User: What is the target, and where does the binder sit?

Advisor: It is a bacterial protein containing a type I restriction-modification DNA specificity domain. The site is largely helical, with aromatic and aliphatic side chains among charged ones. All structures and changes in binding here are computed, not measured.

User: Here are the starting sequences.

Target: MTELTPETYVGVDNLLQDRKGKTVATFLPNQGSVTTYNQGDILIGNIRPYLKKIWFSNQVGGTSGDVLTIQNSIIPFMENKYLYYILSDDRFFNYNVQYSKGSKMPRGDKQAIMQYKFILPSLTEQERIVSILDNFNTLTNSLSEGLPKEIELRQKQYEYWREQLLNFTRQTL

Binder: MKTKEELIKEFKEAMKELKEFMKKNKIDNKEIKEFIKEEKEEFKENINGSPERLEYLLQILKLILEIVKSIYGQ

Predicted structure:
Amino acid sequence: MTELTPETYVGVDNLLQDRKGKTVATFLPNQGSVTTYNQGDILIGNIRPYLKKIWFSNQVGGTSGDVLTIQNSIIPFMENKYLYYILSDDRFFNYNVQYSKGSKMPRGDKQAIMQYKFILPSLTEQERIVSILDNFNTLTNSLSEGLPKEIELRQKQYEYWREQLLNFTRQTL
Amino acid sequence: MKTKEELIKEFKEAMKELKEFMKKNKIDNKEIKEFIKEEKEEFKENINGSPERLEYLLQILKLILEIVKSIYGQ
């Protein structure tokens, strides 16, 4: 196992709220107490799931027991980034909050999380949805000094488009 | 590099295409109409701003057009 660094360790404390990914860790645990995560894994903070701490990994590293590592088990039928967008959606976080346990510091229920059901469209549709959402995020993340009103508008638009693009039950009647 | 006049022309063309697509497909969605109104207002407010900001707003509108076509097209 490669030596753990502040850049490669992910604990719940260095996952950012509201789907903002992660920052550099401020402390490192003993390496014997970490679980390895890989590129393409999805890391979700398991404390106070309403904080919406989620990160799509582009590297190899280590995580702790307060972070859930979700791995795509159905390659090649599902894109890893599609799964990331599914688990980034408010429908998933509302589900995770609903099944969490505890009142002051609720913890997600791993068994319930692994039973979360969602629509798996064709790989072509997955790629299209991922491309659209990636493009929107790339474009709006270039706003390093946008007005607070514009930042709020882009977040509202992103959430609306994500909801519409992932809504497969509303096709025809 | 695109000029201000070119950016205005492209924005008007994209807006026209989006409105025609919505009319043809009978899209009467309040949220989408509000987003389009807000984009038009943002472009007007920035007409004397930097070309980079106008280009950004144009790219947002073109992406909205692509998304609306993806959701309601075909």
């Amino acid at each position: 196992m490669t030596e753990l660094t502040p850049e490669t360790y992910v604990g719940v404390d260095n996952l950012l709220q509201d789907r903002k990914g992660k920052t550099v860790a401020t402390f490192l645990p003993n390496q014997g107490s970490v679980t390895t995560y890989n590129q393409g894994d999805i890391l979700i903070g398991n404390i106070r799931p309403y904080l919406k701490k989620i990160w799509f990994s582009n590297q190899v590293g280590g995580t702790s027991g307060d972070v859930l590592t979700i791995q795509n088990s159905i390659i090649p039928f599902m894109e890893n980034k599609y799964l990331y967008y599914i688990l980034s959606d408010d429908r998933f976080f509302n589900y995770n909050v609903q099944y969490s346990k505890g009142s002051k510091m609720p913890r997600g229920d791993k068994q319930a999380i692994m039973q979360y059901k969602f629509i798996l469209p064709s790989l072509t549709e997955q790629e299209r949805i991922v491309s659209i959402l990636d493009n929107f995020n790339t474009l709006t993340n270039s706003l390093s000094e946008g007005l607070p009103k514009e930042i709020e508008l882009r977040q509202k638009q992103y959430e609306y488009w994500r909801e519409q693009l992932l809504n497969f039950t509303r096709q025809t009647l | 590099m695109k000029t201000k006049e070119e950016l205005i022309k492209e924005f008007k063309e994209a807006m026209k295409e989006l409105k025609e697509f919505m009319k043809k497909n009978k899209i009467d969605n309040k949220e989408i109409k509000e987003f389009i109104k807000e984009e038009k207002e943002e472009f007007k407010e920035n007409i004397n701003g930097s070309p980079e900001r106008l280009e950004y707003l144009l790219q947002i509108l073109k992406l909205i057009l692509e998304i609306v076509k993806s959701i309601y097209g075909q």

How do they meet?

Advisor: Mainly through the second and third helices of the 74-residue minibinder. Every residue we discuss numbered above 100 is the target's; the rest are the binder's.

User: The first candidate changes Ile67 to Asp and Val68 to Leu, in the third helix. Ile67 packs against Ile132 and Trp161, which Val68 grazes. How would it fare?

Advisor: Likely far worse than the start. No reliable pose emerges, so its contacts are unknown. A charge against hydrophobic side chains is a plausible cause, though Leu68 may contribute.

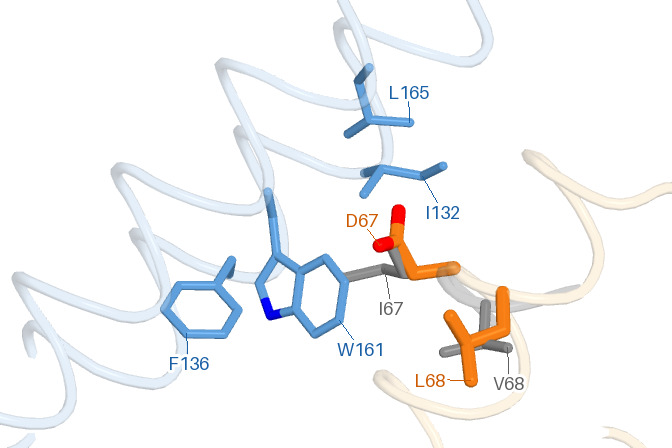
Ile67 to Asp and Val68 to Leu, overlaid on the earlier pose near Ile132 and Trp161, with old side chains gray, new ones orange and target residues blue. Throughout, dashed lines are the polar contacts of just the one model drawn; a bond that most other predictions lack is treated as absent in the text.

User: Take Ile67 to Ala with Ser70 to Phe. Ser70, further along that helix, hydrogen-bonds to Arg128. Is this worth synthesizing for tighter binding?

Advisor: Yes, it is predicted to bind better and becomes the best design so far. Ala67 keeps only Trp161, while Phe70 spreads over Glu125, Arg128, Ile129 and Leu165, and Val68 settles against Trp161. The ring probably covers surface that serine leaves open, with alanine perhaps making room.

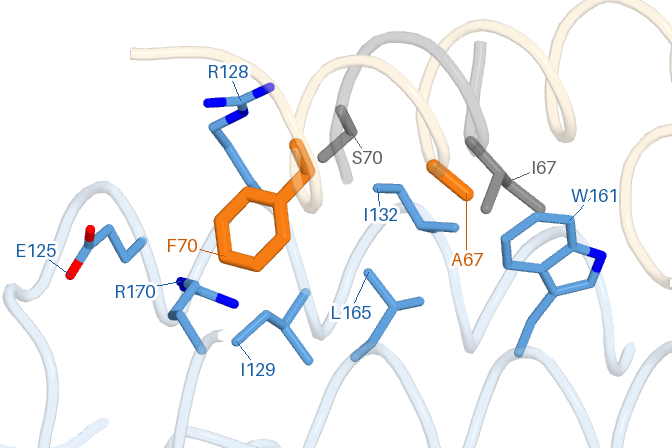
Ser70 to Phe and Ile67 to Ala, near Arg128, Ile129, Trp161 and Leu165.

User: Ile27, in a loop, has no lasting target contact. Tighter or looser after Ile27 to Val?

Advisor: Neither, in the prediction. Valine makes no lasting contact either, so the mutation is left behind.

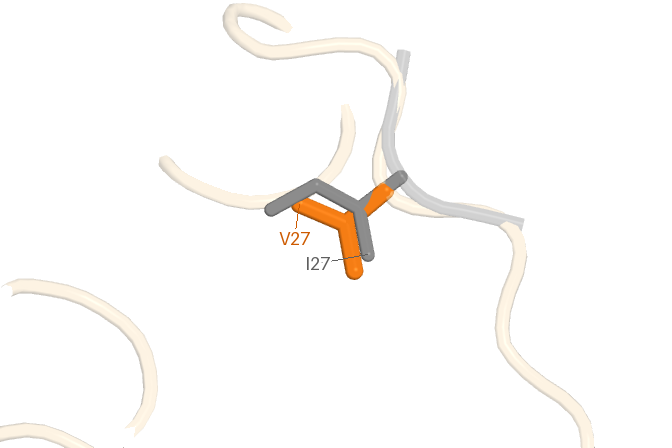
Ile27 to Val, with no target residue close enough to draw.

User: Leu63, in the third helix, touches Asn135, Phe136 and Leu139. Would Leu63 to Thr bind less well?

Advisor: No, it is expected to bind better, and it is carried forward. Thr63 keeps Asn135 and Phe136, and neighbouring Ile64 now reaches Phe136. A shorter side chain may let the helix sit closer.

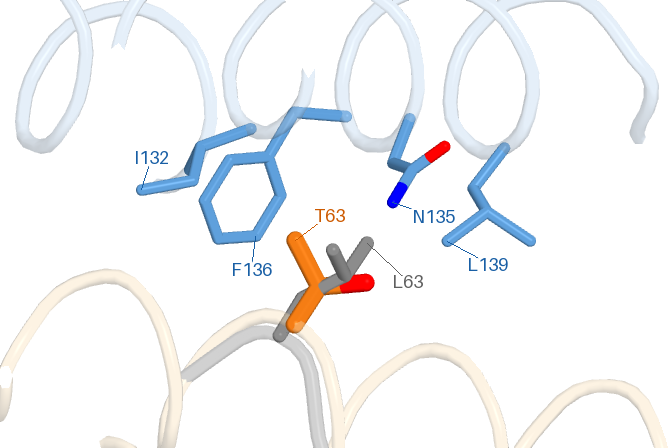
Leu63 to Thr, near Asn135, Phe136 and Leu139.

User: Ala67 rests on Trp161, and Phe70 covers the patch around Ile129. How would Ala67 to Phe with Phe70 to Ser compare with the best design so far?

Advisor: Likely far worse. Phe67 reaches Ile132, Trp161 and Leu165, but Ser70 keeps just a hydrogen bond to Arg128, and Tyr56, Thr63 and Ile64 each lose a contact. A ring at 67 apparently cannot replace one at 70, and may push the helix away.

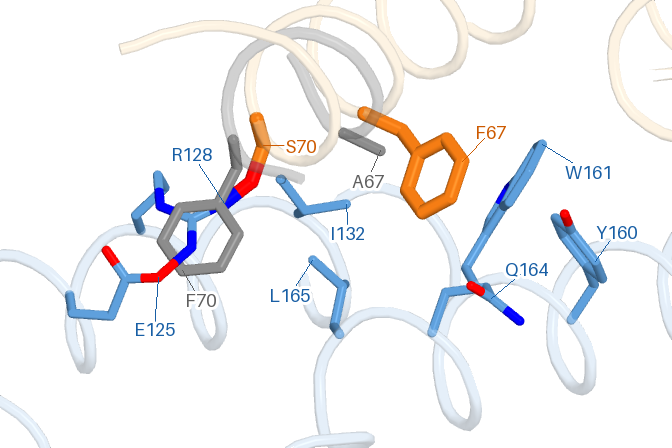
Phe70 to Ser and Ala67 to Phe, near Arg128, Ile132 and Trp161.

User: Glu38, in the second helix, skims Leu153, while Thr63 touches Asn135 and Phe136. Is Glu38 to Ile with Thr63 to Trp worth making?

Advisor: No, it is expected to bind far worse. Ile38 packs against Leu153, and Trp63 adds Trp161 and Ile132, hydrogen-bonding to the latter's backbone. Yet Ile64 loses Phe136. Bulk at 63 may disturb the fit, although the two mutations cannot be separated.

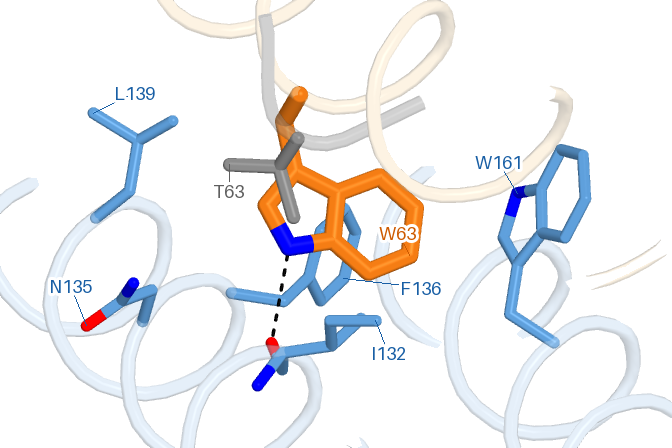
Thr63 to Trp, near Ile132, Asn135, Phe136 and Trp161.

User: Arg53, in the third helix, forms a salt bridge with Glu150 and lies near Arg154. Phe70 covers its patch. Tighter or looser after Arg53 to His and Phe70 to Ile?

Advisor: Looser, as modelled. His53 has only a hydrogen bond to Glu150, and Ile70 gains Ile132 but loses Ile129 and Leu165. Either the missing charge pair or the missing ring could be responsible.

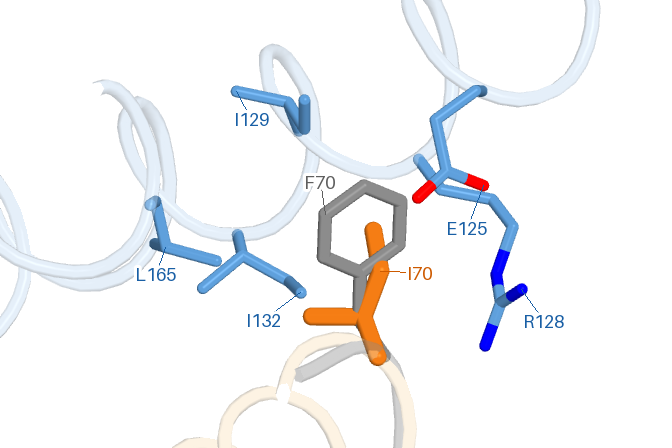
Phe70 to Ile, near Arg128, Ile129, Ile132 and Leu165.

User: Glu31, in the second helix, lies against Tyr160. Would Glu31 to Lys weaken binding?

Advisor: No, it is predicted to bind about as well, and is not adopted here. Lys31 also lies against Tyr160, suggesting that this contact depends little on charge.

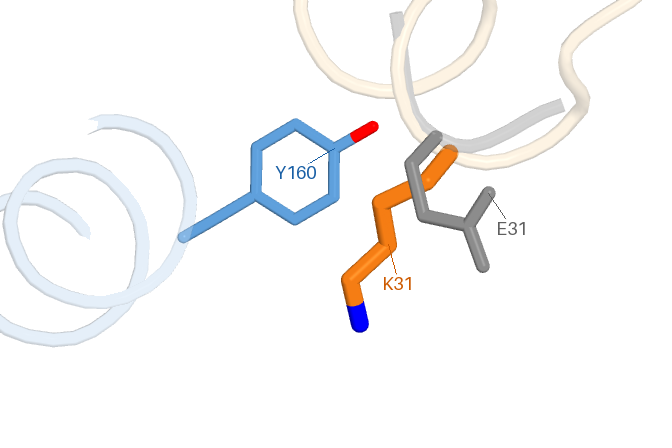
Glu31 to Lys, beside Tyr160.

User: Phe35, in the second helix, touches Gln157, Tyr160 and Trp161, and Ala67 also meets Trp161. How would Phe35 to Leu with Ala67 to Glu fare?

Advisor: Likely far worse, with no dependable pose. Both candidates with an acid at 67 behave this way, which suggests a cost for burying charge there, though each carries a second mutation.

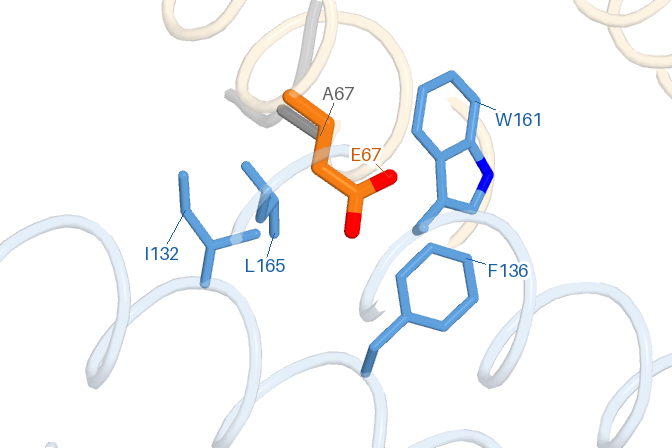
Ala67 to Glu, near Ile132, Phe136, Trp161 and Leu165.

User: Now pair Phe35 to Leu with Tyr56 to Glu. Tyr56, in the third helix, packs against Leu139 and Leu143 and hydrogen-bonds to the Leu139 backbone. Is that worth synthesizing?

Advisor: No, predicted binding is far worse. Leu35 keeps all three of phenylalanine's partners, whereas Glu56 only brushes Leu139 and Ser142. Losing tyrosine's cover over the leucines probably matters, but Leu35 may share the blame.

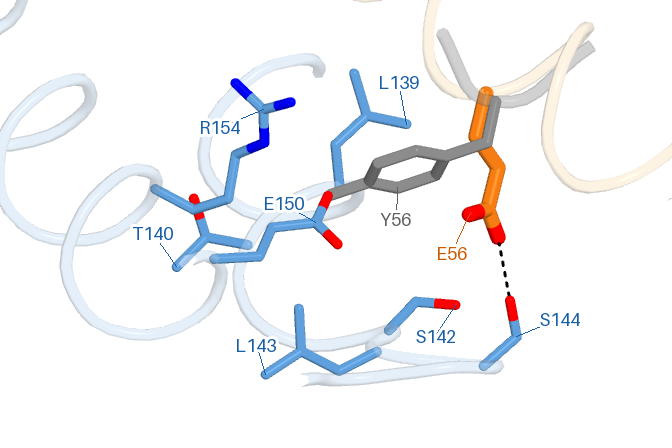
Tyr56 to Glu, near Leu139, Ser142 and Leu143.

User: Tighter or looser with just Tyr56 to Ser, at that same leucine pair?

Advisor: Looser, by the prediction. Ser56 hardly reaches Leu139, and both the Leu143 contact and the backbone hydrogen bond disappear. This single mutation supports a role for tyrosine, whose ring and hydroxyl seem to suit the spot.

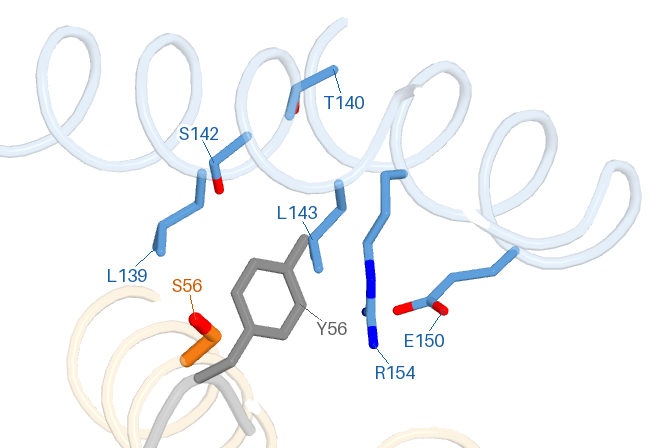
Tyr56 to Ser, near Leu139 and Leu143.

User: Would Arg53 to Lys, at the salt bridge with Glu150, bind less well?

Advisor: No, it is expected to bind about as well, so arginine stays. Lys53 preserves the salt bridge, and either positive side chain appears to serve.

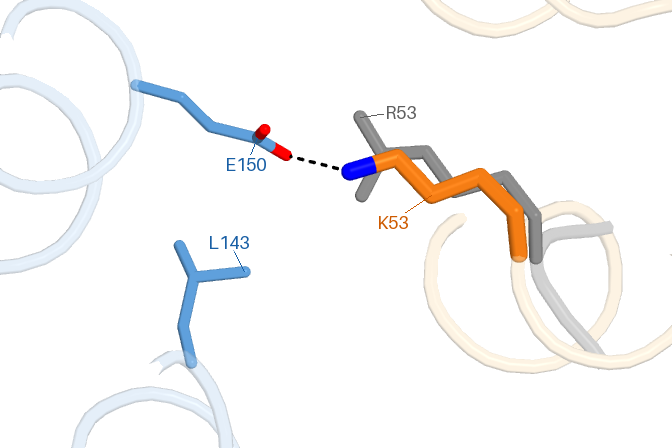
Arg53 to Lys, near Leu143 and Glu150.

User: Ile64 touches Phe136 and Trp161, and Ala67 touches Trp161. How would Ile64 to Tyr with Ala67 to Ile compare?

Advisor: Likely on par, so neither is kept. Tyr64 hydrogen-bonds to Trp161 and meets Gln157, while Ile67 adds Ile132, Phe136 and Leu165. However, Asn29 and Ile32 lose Tyr160, and Phe35 loses Gln157, so gains and losses may cancel.

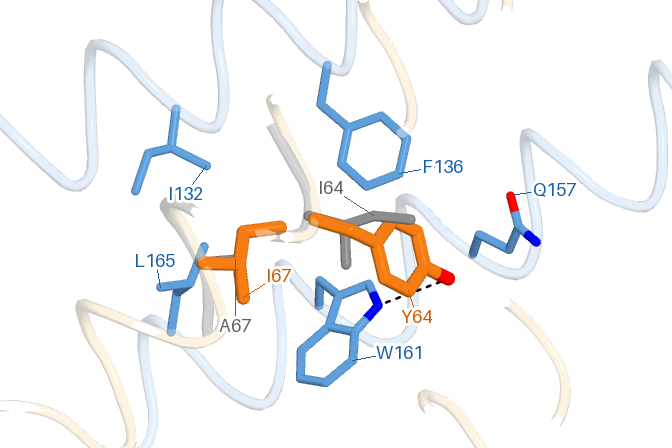
Ala67 to Ile and Ile64 to Tyr, near Phe136, Gln157 and Trp161.

User: Asn29, in a loop, hydrogen-bonds to Tyr160. Is Asn29 to Gly worth making?

Advisor: Probably not; predicted binding looks unchanged. Gly29 has no persistent contact, so that hydrogen bond seems dispensable, perhaps because water can replace it.

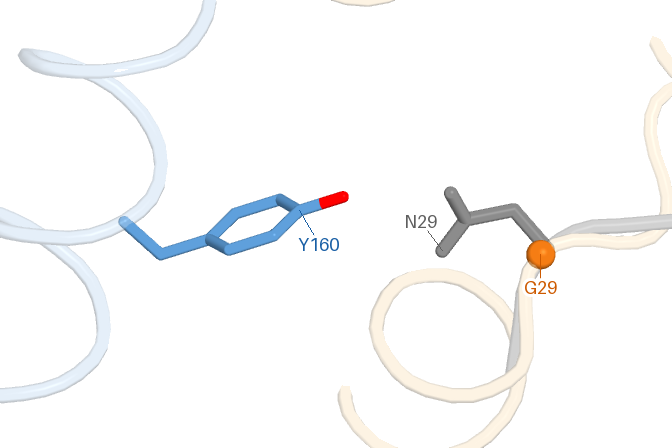
Asn29 to Gly, near Tyr160.

User: Ile32, in the second helix, touches Tyr160 and Trp161, and Thr63 touches Asn135 and Phe136. Tighter or looser after Ile32 to Pro and Thr63 to Met?

Advisor: Far looser, as computed. Both new residues keep those partners, so their contacts explain little, though Ile64 loses Phe136. Proline may distort its helix, or methionine may be too long for position 63.

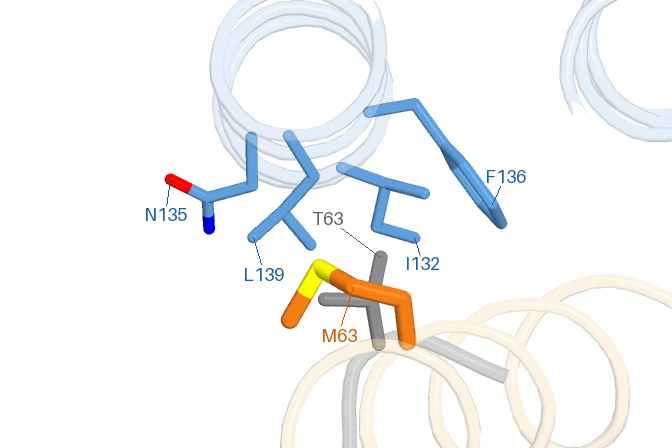
Thr63 to Met, near Asn135, Phe136 and Leu139.

User: Phe35 and Ala67 both rest on Trp161. Would Phe35 to Ile with Ala67 to Ser bind less well?

Advisor: No, about as well in the prediction, and the best design so far stands. Ile35 loses Gln157 but retains Tyr160 and Trp161, and Ser67 still touches Trp161. Position 35 apparently needs no ring, and 67 tolerates a small, uncharged polar residue.

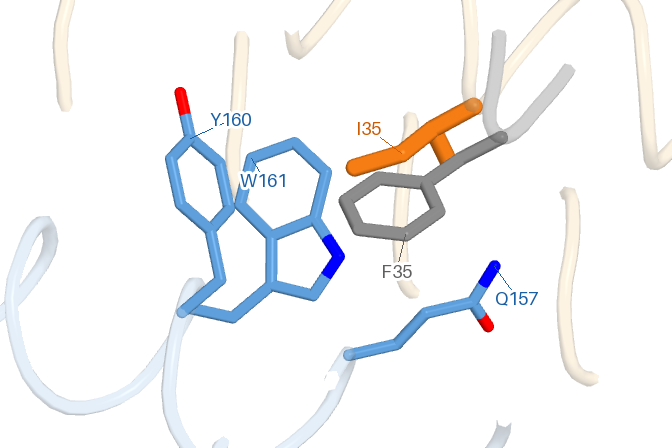
Phe35 to Ile, near Gln157, Tyr160 and Trp161.

User: Glu31 lies against Tyr160, and Ile64 against Phe136 and Trp161. How would Glu31 to Lys with Ile64 to Gln fare?

Advisor: Likely better, and both are carried forward. Lys31 stays on Tyr160, Gln64 keeps both aromatic partners and hydrogen-bonds to Trp161, and Glu38 now packs against Leu153. Since Lys31 alone makes little predicted difference, glutamine is the likelier cause. Tyr64 also bonds to Trp161 in a candidate with no gain, so glutamine's slimmer shape may matter too.

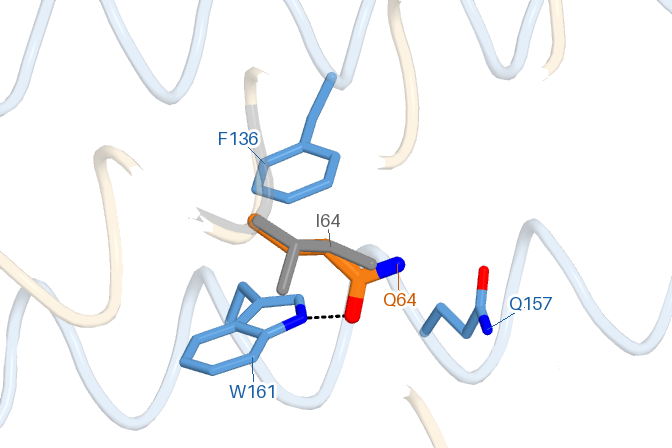
Ile64 to Gln, near Phe136, Gln157 and Trp161.

User: Tyr56 covers Leu139 and Leu143, and Phe70 the patch around Ile129. Is Tyr56 to Asp with Phe70 to Thr worth synthesizing?

Advisor: No, it is predicted to bind worse. Asp56 merely grazes Leu139, Ser142 and Leu143, while Thr70 keeps only Arg128 and Leu165. Reduced packing at both spots is the likely reason.

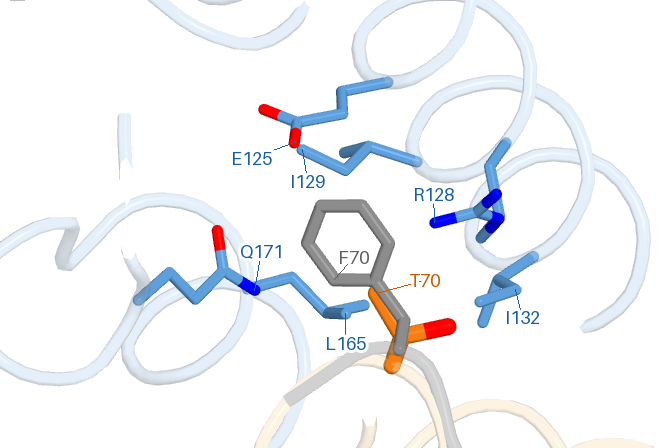
Phe70 to Thr, near Arg128, Ile129 and Leu165.

User: Which design comes out best overall?

Advisor: The one carrying Glu31 to Lys, Leu63 to Thr, Ile64 to Gln, Ile67 to Ala and Ser70 to Phe. It is predicted to bind far better than the start, with a confidently modelled interface.

Final sequence: MKTKEELIKEFKEAMKELKEFMKKNKIDNKKIKEFIKEEKEEFKENINGSPERLEYLLQILKTQLEAVKFIYGQ

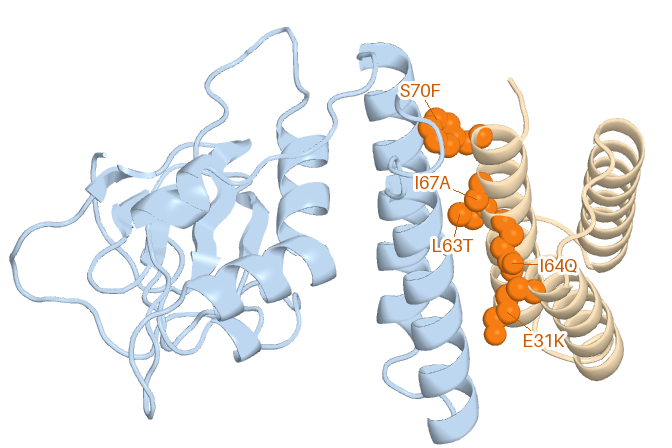
The final complex, with the target pale blue, the binder pale orange and side chains that differ from the start as orange spheres.

User: So what does this target want from a binder?

Advisor: The predictions favor aromatic cover at two spots: Tyr56 over the target's Leu139 and Leu143, and Phe70 over Arg128, Ile129 and Leu165. Between them, they favor compact threonine at 63, glutamine at 64 against Phe136 and Trp161, and an uncharged residue such as alanine at 67. Hydrophobic side chains at 32 and 35 meet the area around Trp161, and arginine or lysine at 53 pairs with Glu150. Positions 27, 29 and 31 look forgiving.

They disfavor small or acidic residues at 56. On evidence from paired mutations only, they also argue against acids or phenylalanine at 67, bulk at 63, proline at 32 and removing the ring at 70.